# Refining a minibinder against a Thauera DUF995 protein

The target was a DUF995 domain-containing protein from the bacterial genus Thauera. Its binding site combined the face of a helix with neighboring strands and loops.

Target sequence: MNRLLACAAAALLLGACASTEKELIDKGMKPLDATRAQALLSGNTATGTTASGNGFIIYNAPDGTSRGKSGSSSDAGKWEVTSDGQHCNQWKTWRGGERRCAKLYEVDGEFRYFEGGKYGGRYKIEQGNPYRL

Starting minibinder, 87 residues: SFGLDLFRRIRASGVLSDEQFRILERQFQEERDRLRREYAPYADDPESRRNIERTAFALAFLKYEYLFSESQRERIVALYDEERAAQ

None of these binders was made or assayed, so all structures and outcomes are predictions.

In the starting model, binder helix 3 lay against the target helix carrying T35, R36, Q38 and A39, and reached the target loop at P62 and D63. Binder helix 2 also met that loop, while helix 4 touched target A34, T35, V81 and S83. Each step introduced one or two substitutions into the parent, meaning the best design up to that point.

## Step 1: Y42V

Y42V, in the binder loop between helices 2 and 3, was predicted to be harmless. The tyrosine had rested against target D63, whereas valine found no steady partner. Losing that contact at no evident cost suggested that the ring contributed little. With nothing gained, the parent was retained.

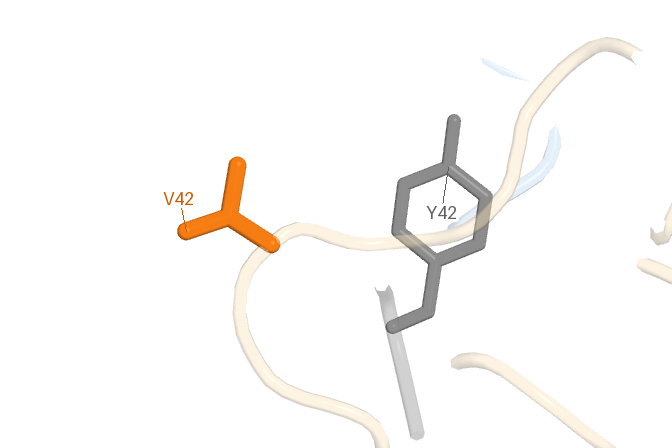
Y42V with the old binder laid onto the new pose, old side chain gray and new orange; target residues, blue in other close-ups, are too distant to appear. Dashes in these pictures mark polar contacts in a single prediction; the discussion ignores those that don't recur across predictions.

## Step 2: L35V

L35V in binder helix 2 was computed to be neutral. The shorter valine still touched target P62, as leucine had, so either aliphatic side chain appeared adequate. Binder Y42 and F61 lost their contacts with target D63 and T35, respectively, without apparent penalty. The substitution was not kept.

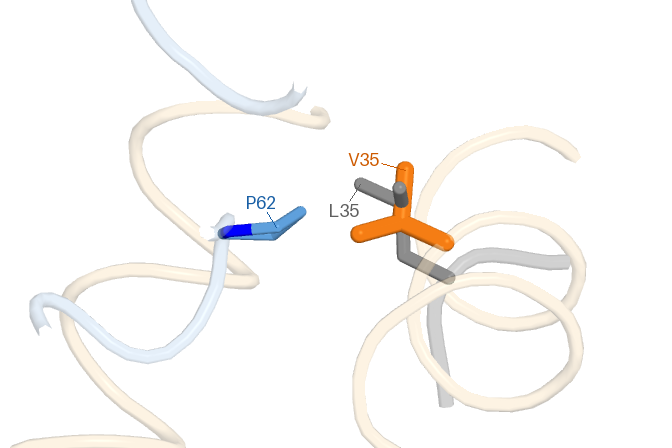
L35V beside target P62.

## Step 3: N51M+A58H

The helix 3 pair N51M+A58H was predicted to be harmful and was dropped. Binder N51 had hydrogen-bonded to target Q38 and the P62 backbone, but methionine only lay against target D63 and G64. Binder A58 had nestled among target T35, Q38 and A39; histidine exchanged A39 for A34 and hydrogen-bonded to T35. Binder S48 also lost its hold on target D63. The new contacts apparently did not repay these losses, though neither substitution could be blamed alone.

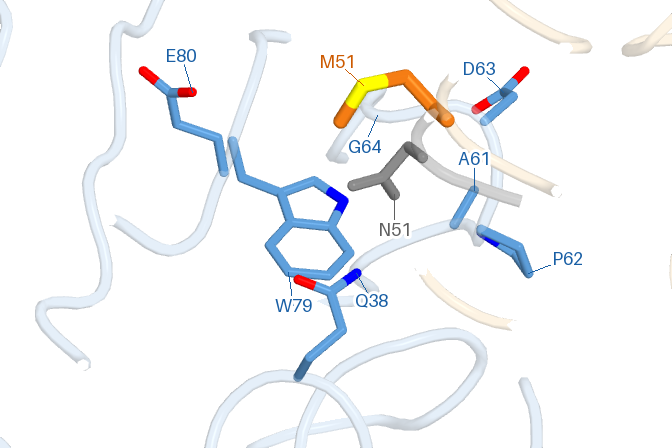
N51M with target Q38, P62, D63 and G64.

## Step 4: T55N

T55N in helix 3 was computed to be strongly unfavorable, and the parent stood. Threonine had hydrogen-bonded to target Q38 and S42 while fitting closely against the serine. The variant could not be placed reliably on the target. Asparagine is also polar, but its longer, flat amide probably could not reproduce the geometry of the hydroxyl.

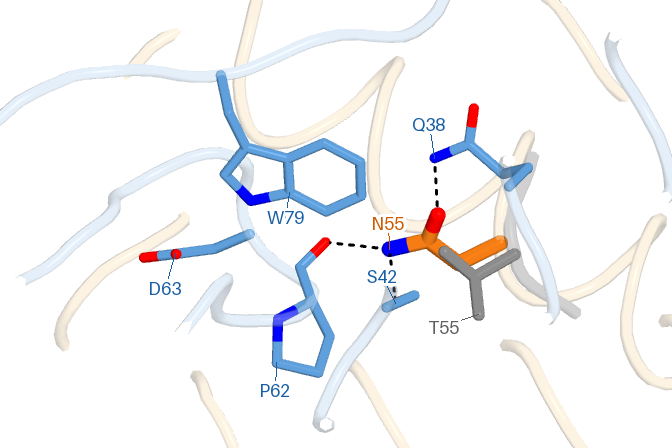
T55N near target Q38, S42 and P62.

## Step 5: A58W

A58W, also in helix 3, was predicted to be very harmful and was rejected. The alanine methyl had fitted against target T35, Q38 and A39, while tryptophan gave no convincing complex. Small residues let helices approach closely, and an indole ring plausibly held these two apart.

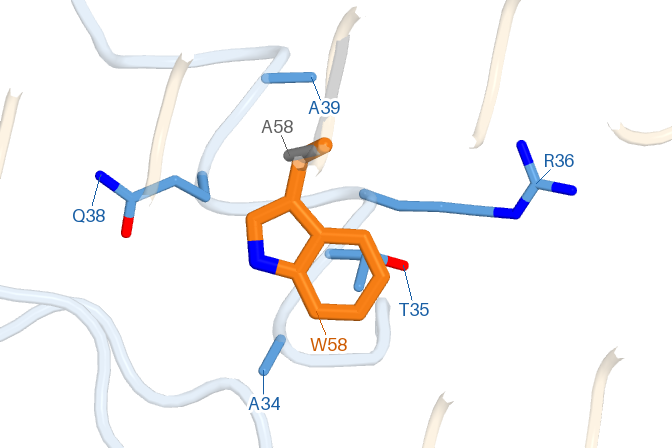
A58W laid onto the parent's pose, with target T35, Q38 and A39.

## Step 6: S48H

S48H in helix 3 was computed to be highly unfavorable and was discarded. The local contacts did not explain this, since histidine, like serine, touched target D63 and hydrogen-bonded to its backbone. Nearby, however, binder I52 lost both its packing and its backbone hydrogen bond with target P62. The larger ring may have displaced the helix from the target loop.

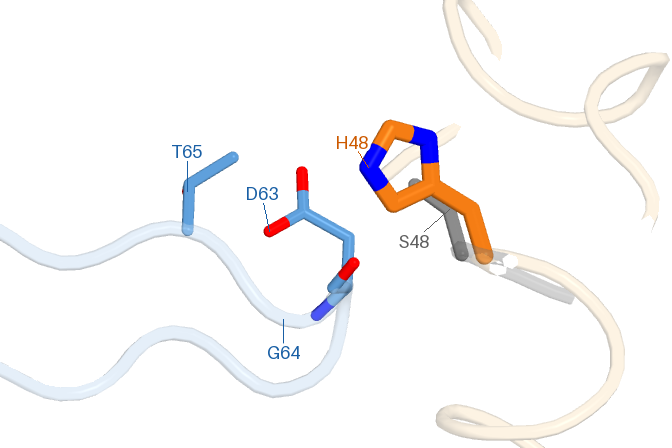
S48H beside target D63, G64 and T65.

## Step 7: Y39I

Y39I in helix 2 was predicted to be severely harmful. Isoleucine preserved the contact with target P62 but could not make tyrosine's hydrogen bond to target Y59, and binder Y42 also left target D63. Hydrophobic contact alone seemed a poor replacement for a ring tipped with a hydroxyl. The parent kept its tyrosine.

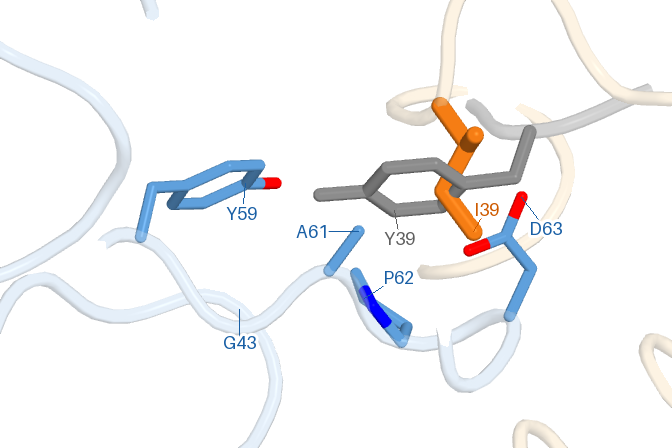
Y39I with target Y59, P62 and D63.

## Step 8: N51M+D81Y

N51M+D81Y, spanning helices 3 and 4, was computed to be strongly unfavorable and was set aside. In the parent, N51 had bonded to target Q38 and P62, and D81 had touched target S83. No dependable arrangement emerged for the variant. Loss of the amide, added bulk on helix 4, or both could have been responsible.

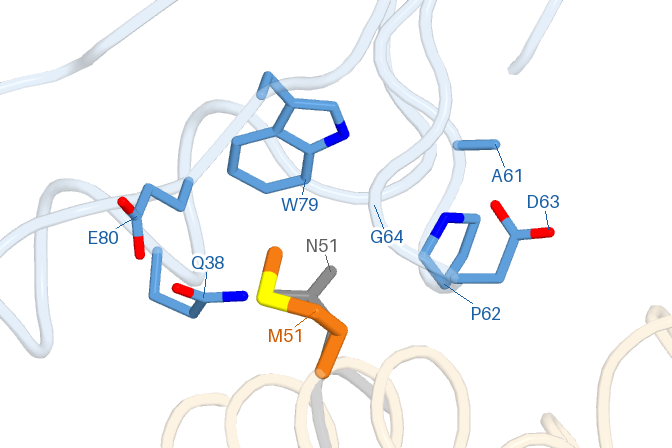
N51M among target Q38, P62, G64 and W79.

## Step 9: A58F

A58F was predicted to be very harmful, leaving the parent unchanged. Alanine's snug fit against target T35, Q38 and A39 gave way to an uncertain placement of the whole binder. Phenylalanine is nonpolar like alanine, so size was the likely problem, as with tryptophan.

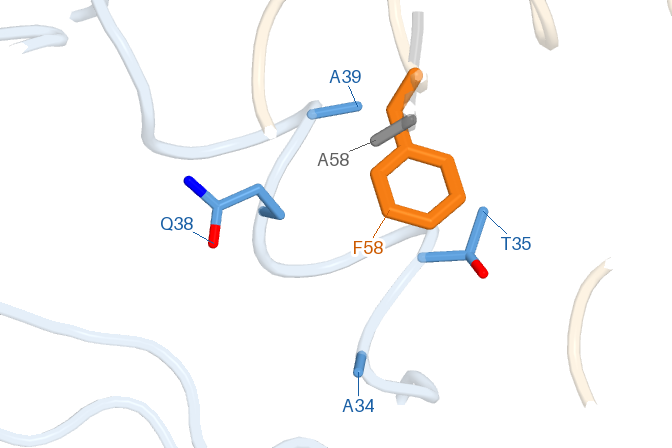
A58F facing target A34, T35, Q38 and A39.

## Step 10: T55V

T55V was computed to be highly unfavorable and was not adopted. Valine has nearly the shape of threonine, but a methyl replaces the hydroxyl suited to bonding with target Q38 and S42. No trustworthy pose remained. Together with T55N, this implied that the position needed both compact shape and a precisely placed polar group.

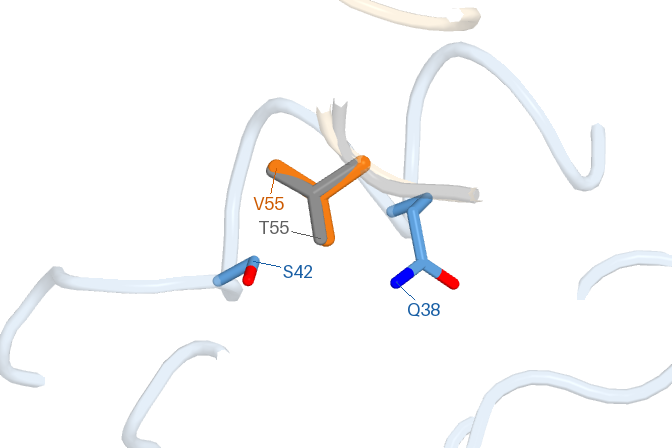
T55V overlaid on the parent's pose, with target Q38 and S42.

## Step 11: L59K

L59K in helix 3 was predicted to be helpful and became part of the parent. Leucine had simply leaned on target A39. Lysine kept that contact and added hydrogen bonds to the backbones of target A39 and S42. Its hydrocarbon stem can pack while its amino group reaches carbonyls exposed near a helix end, a plausible source of the gain. Elsewhere, binder R84 acquired a hydrogen bond to target Q38.

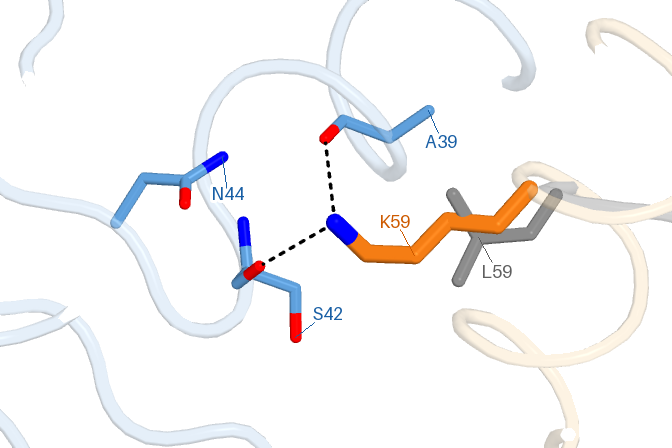
L59K with target A39, S42 and N44.

## Step 12: Y39M

On the parent now carrying K59, Y39M was predicted to be severely harmful and was rejected. Tyrosine had linked target Y59 and P62, whereas methionine left the binding mode unresolved. A flexible nonpolar chain thus served no better than isoleucine, again suggesting a need for the ring, its hydroxyl, or both.

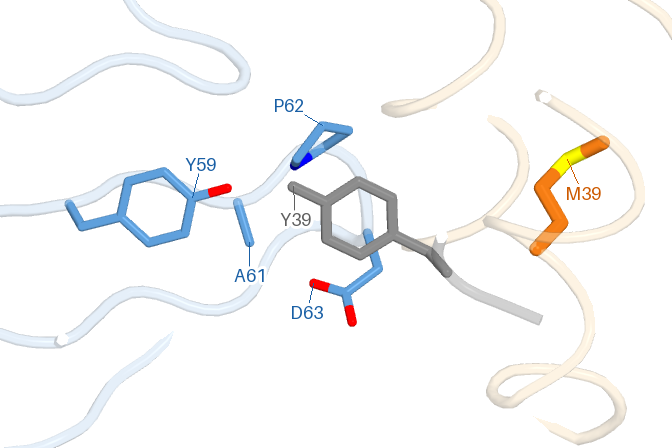
Y39M laid onto the parent's pose, near target Y59, P62 and D63.

## Step 13: N51Q+V77Y

N51Q+V77Y was computed to be unfavorable, so the parent stayed. Glutamine retained the hydrogen bond to target Q38 but bonded to the backbone of target W79 instead of P62. In helix 4, tyrosine settled against target D33 and T35, which valine had only grazed, and binder R84 lost its bond to target Q38. The longer amide may have fitted the site less well, but its effect could not be separated from the tyrosine's.

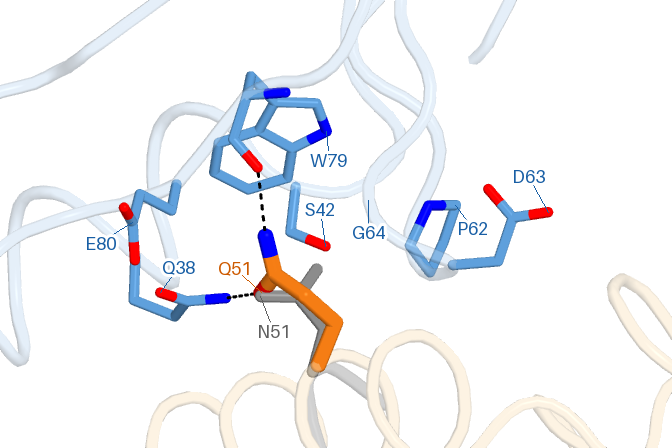
N51Q with target Q38, P62, D63, G64 and W79.

## Step 14: Y42V+A58V

Y42V+A58V was predicted to be harmful and was dropped. Both valines kept the former target partners, D63 for binder position 42 and T35, Q38 and A39 for position 58. However, binder K59, F61 and L62 lost packing against the target helix, and binder E47 came near the like-charged target E80. Because Y42V had been neutral on the earlier parent, crowding at position 58 was a reasonable suspicion, although A58V was never tried alone.

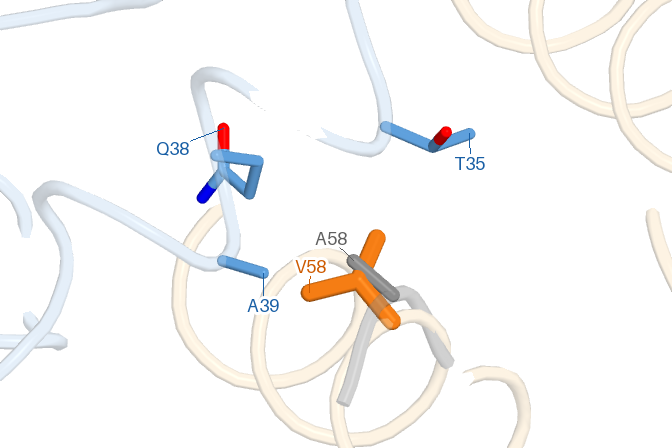
A58V against target T35, Q38 and A39.

## Step 15: Y42T

The loop substitution Y42T was computed to be favorable and joined L59K in the parent. Threonine touched target D63, as tyrosine had, and also hydrogen-bonded to it. Similarly shaped valine had brought no benefit, which pointed to a short hydroxyl side chain as a good partner for this aspartate. Binder L62 meanwhile shifted from target T35 to A39.

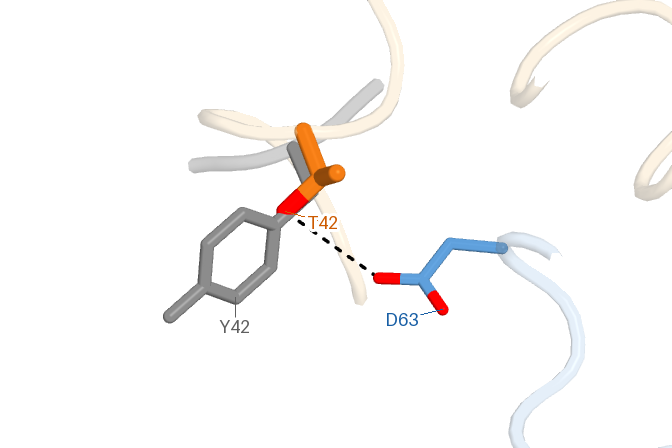
Y42T beside target D63.

## Step 16: N51Y+A58Q

N51Y+A58Q was predicted to be very harmful and was discarded. It removed the amide that bonded to target Q38 and P62 and enlarged the residue facing target T35, Q38 and A39. The binder no longer had a well-defined position. Crowding at either helix 3 site was plausible, but the pair could not show which mattered.

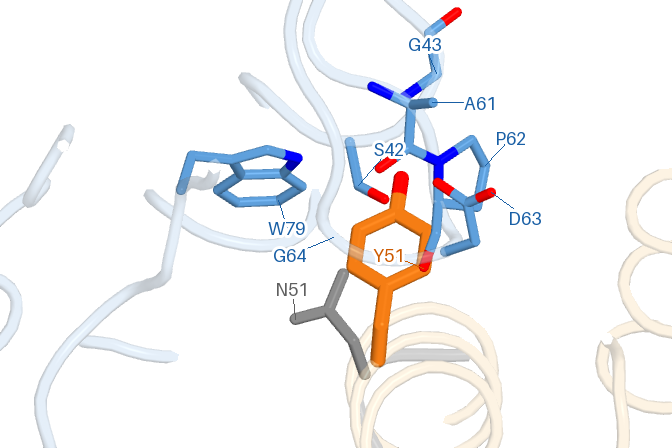
N51Y overlaid on the parent's pose, with target P62, D63, G64 and W79.

## Step 17: Y80L

Y80L in helix 4 was predicted to be harmless, but it did not displace the parent. Tyrosine had covered target A34 and T35, while leucine only brushed T35, so the ring appeared dispensable. Binder K59 also lost its contacts with target A39 and S42. The contacts did not explain why this cost nothing, a reason for caution about the hydrogen bond interpretation in step 11.

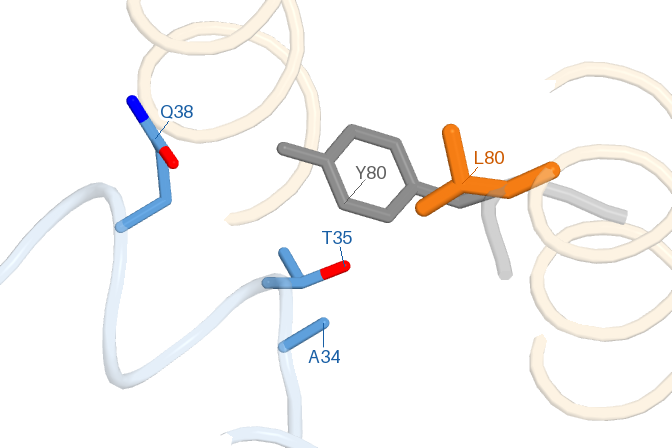
Y80L near target A34, T35 and Q38.

## Step 18: Y39W+N51D

Y39W+N51D was computed to be strongly unfavorable and was rejected, with no credible complex to inspect. Tryptophan lacks the hydroxyl with which tyrosine could bond to target Y59. Aspartate matches asparagine in size but is charged and cannot donate a hydrogen bond to the target P62 carbonyl. Either change might have disrupted the interface.

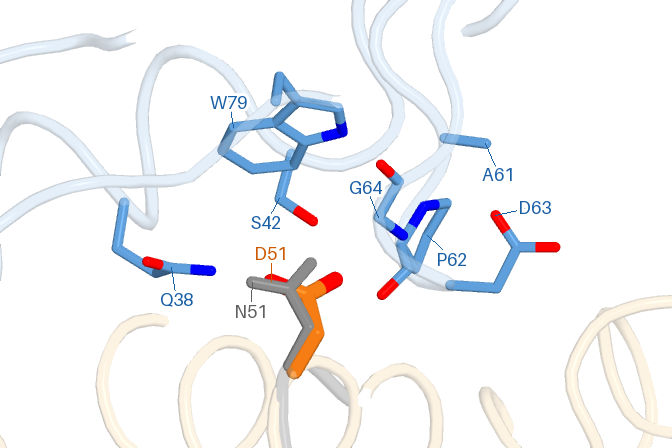
N51D laid onto the parent's pose, with target Q38, P62 and D63.

## Step 19: S48A+R84V

S48A+R84V was predicted to be helpful, and both substitutions were kept. Alanine still touched target D63 but gave up serine's bond to its backbone. In helix 4, arginine's hydrogen bonds to target Q38 and the V81 backbone were replaced by valine packing against target T82 and S83. Exposed hydrogen bonds compete with water, so compact nonpolar contacts may have been the better trade. Neither substitution could be credited separately.

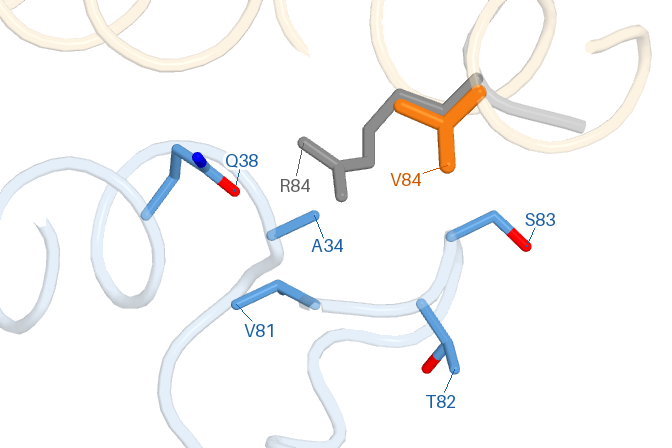
R84V with target Q38, V81, T82 and S83.

## What the target wants from a binder

The best design carried Y42T+S48A+L59K+R84V. It was computed to be far more favorable than the start, and its interface was modelled with confidence.

Final sequence: SFGLDLFRRIRASGVLSDEQFRILERQFQEERDRLRREYAPTADDPEARRNIERTAFAKAFLKYEYLFSESQRERIVALYDEEVAAQ

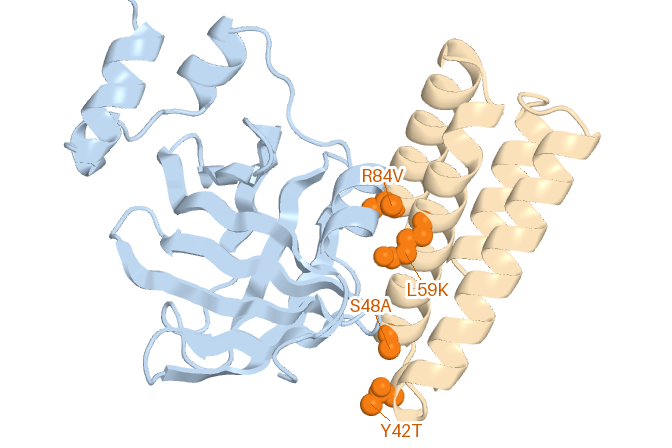
The final complex, with the target pale blue, the binder pale orange and the side chains from Y42T+S48A+L59K+R84V as orange spheres.

The predictions favor an interface carried by binder helix 3 and supported by Y39 on helix 2. They call for threonine at binder position 55 to bridge target Q38 and S42, alanine at 58 to sit close against the target helix, and tyrosine at 39 to reach target Y59 while covering P62. They also favor keeping binder N51, which links target Q38 to the P62 backbone, although it was only ever changed alongside another residue. Binder I52 against target P62 and the salt bridge from binder E65 to target R36 appeared in both the first and final models but were never varied.

Around this core, the predictions favor lysine at binder position 59, near the backbone of target A39 and S42, and threonine at binder position 42, facing target D63. Binder A48 and V84 are supported as a pair, while binder positions 35 and 80 tolerated smaller aliphatic residues. The changes predicted to be worth avoiding are added bulk at binder positions 48 and 58, loss of the tyrosine at 39, and replacements at 55 that imitate only the shape or only the polarity of threonine.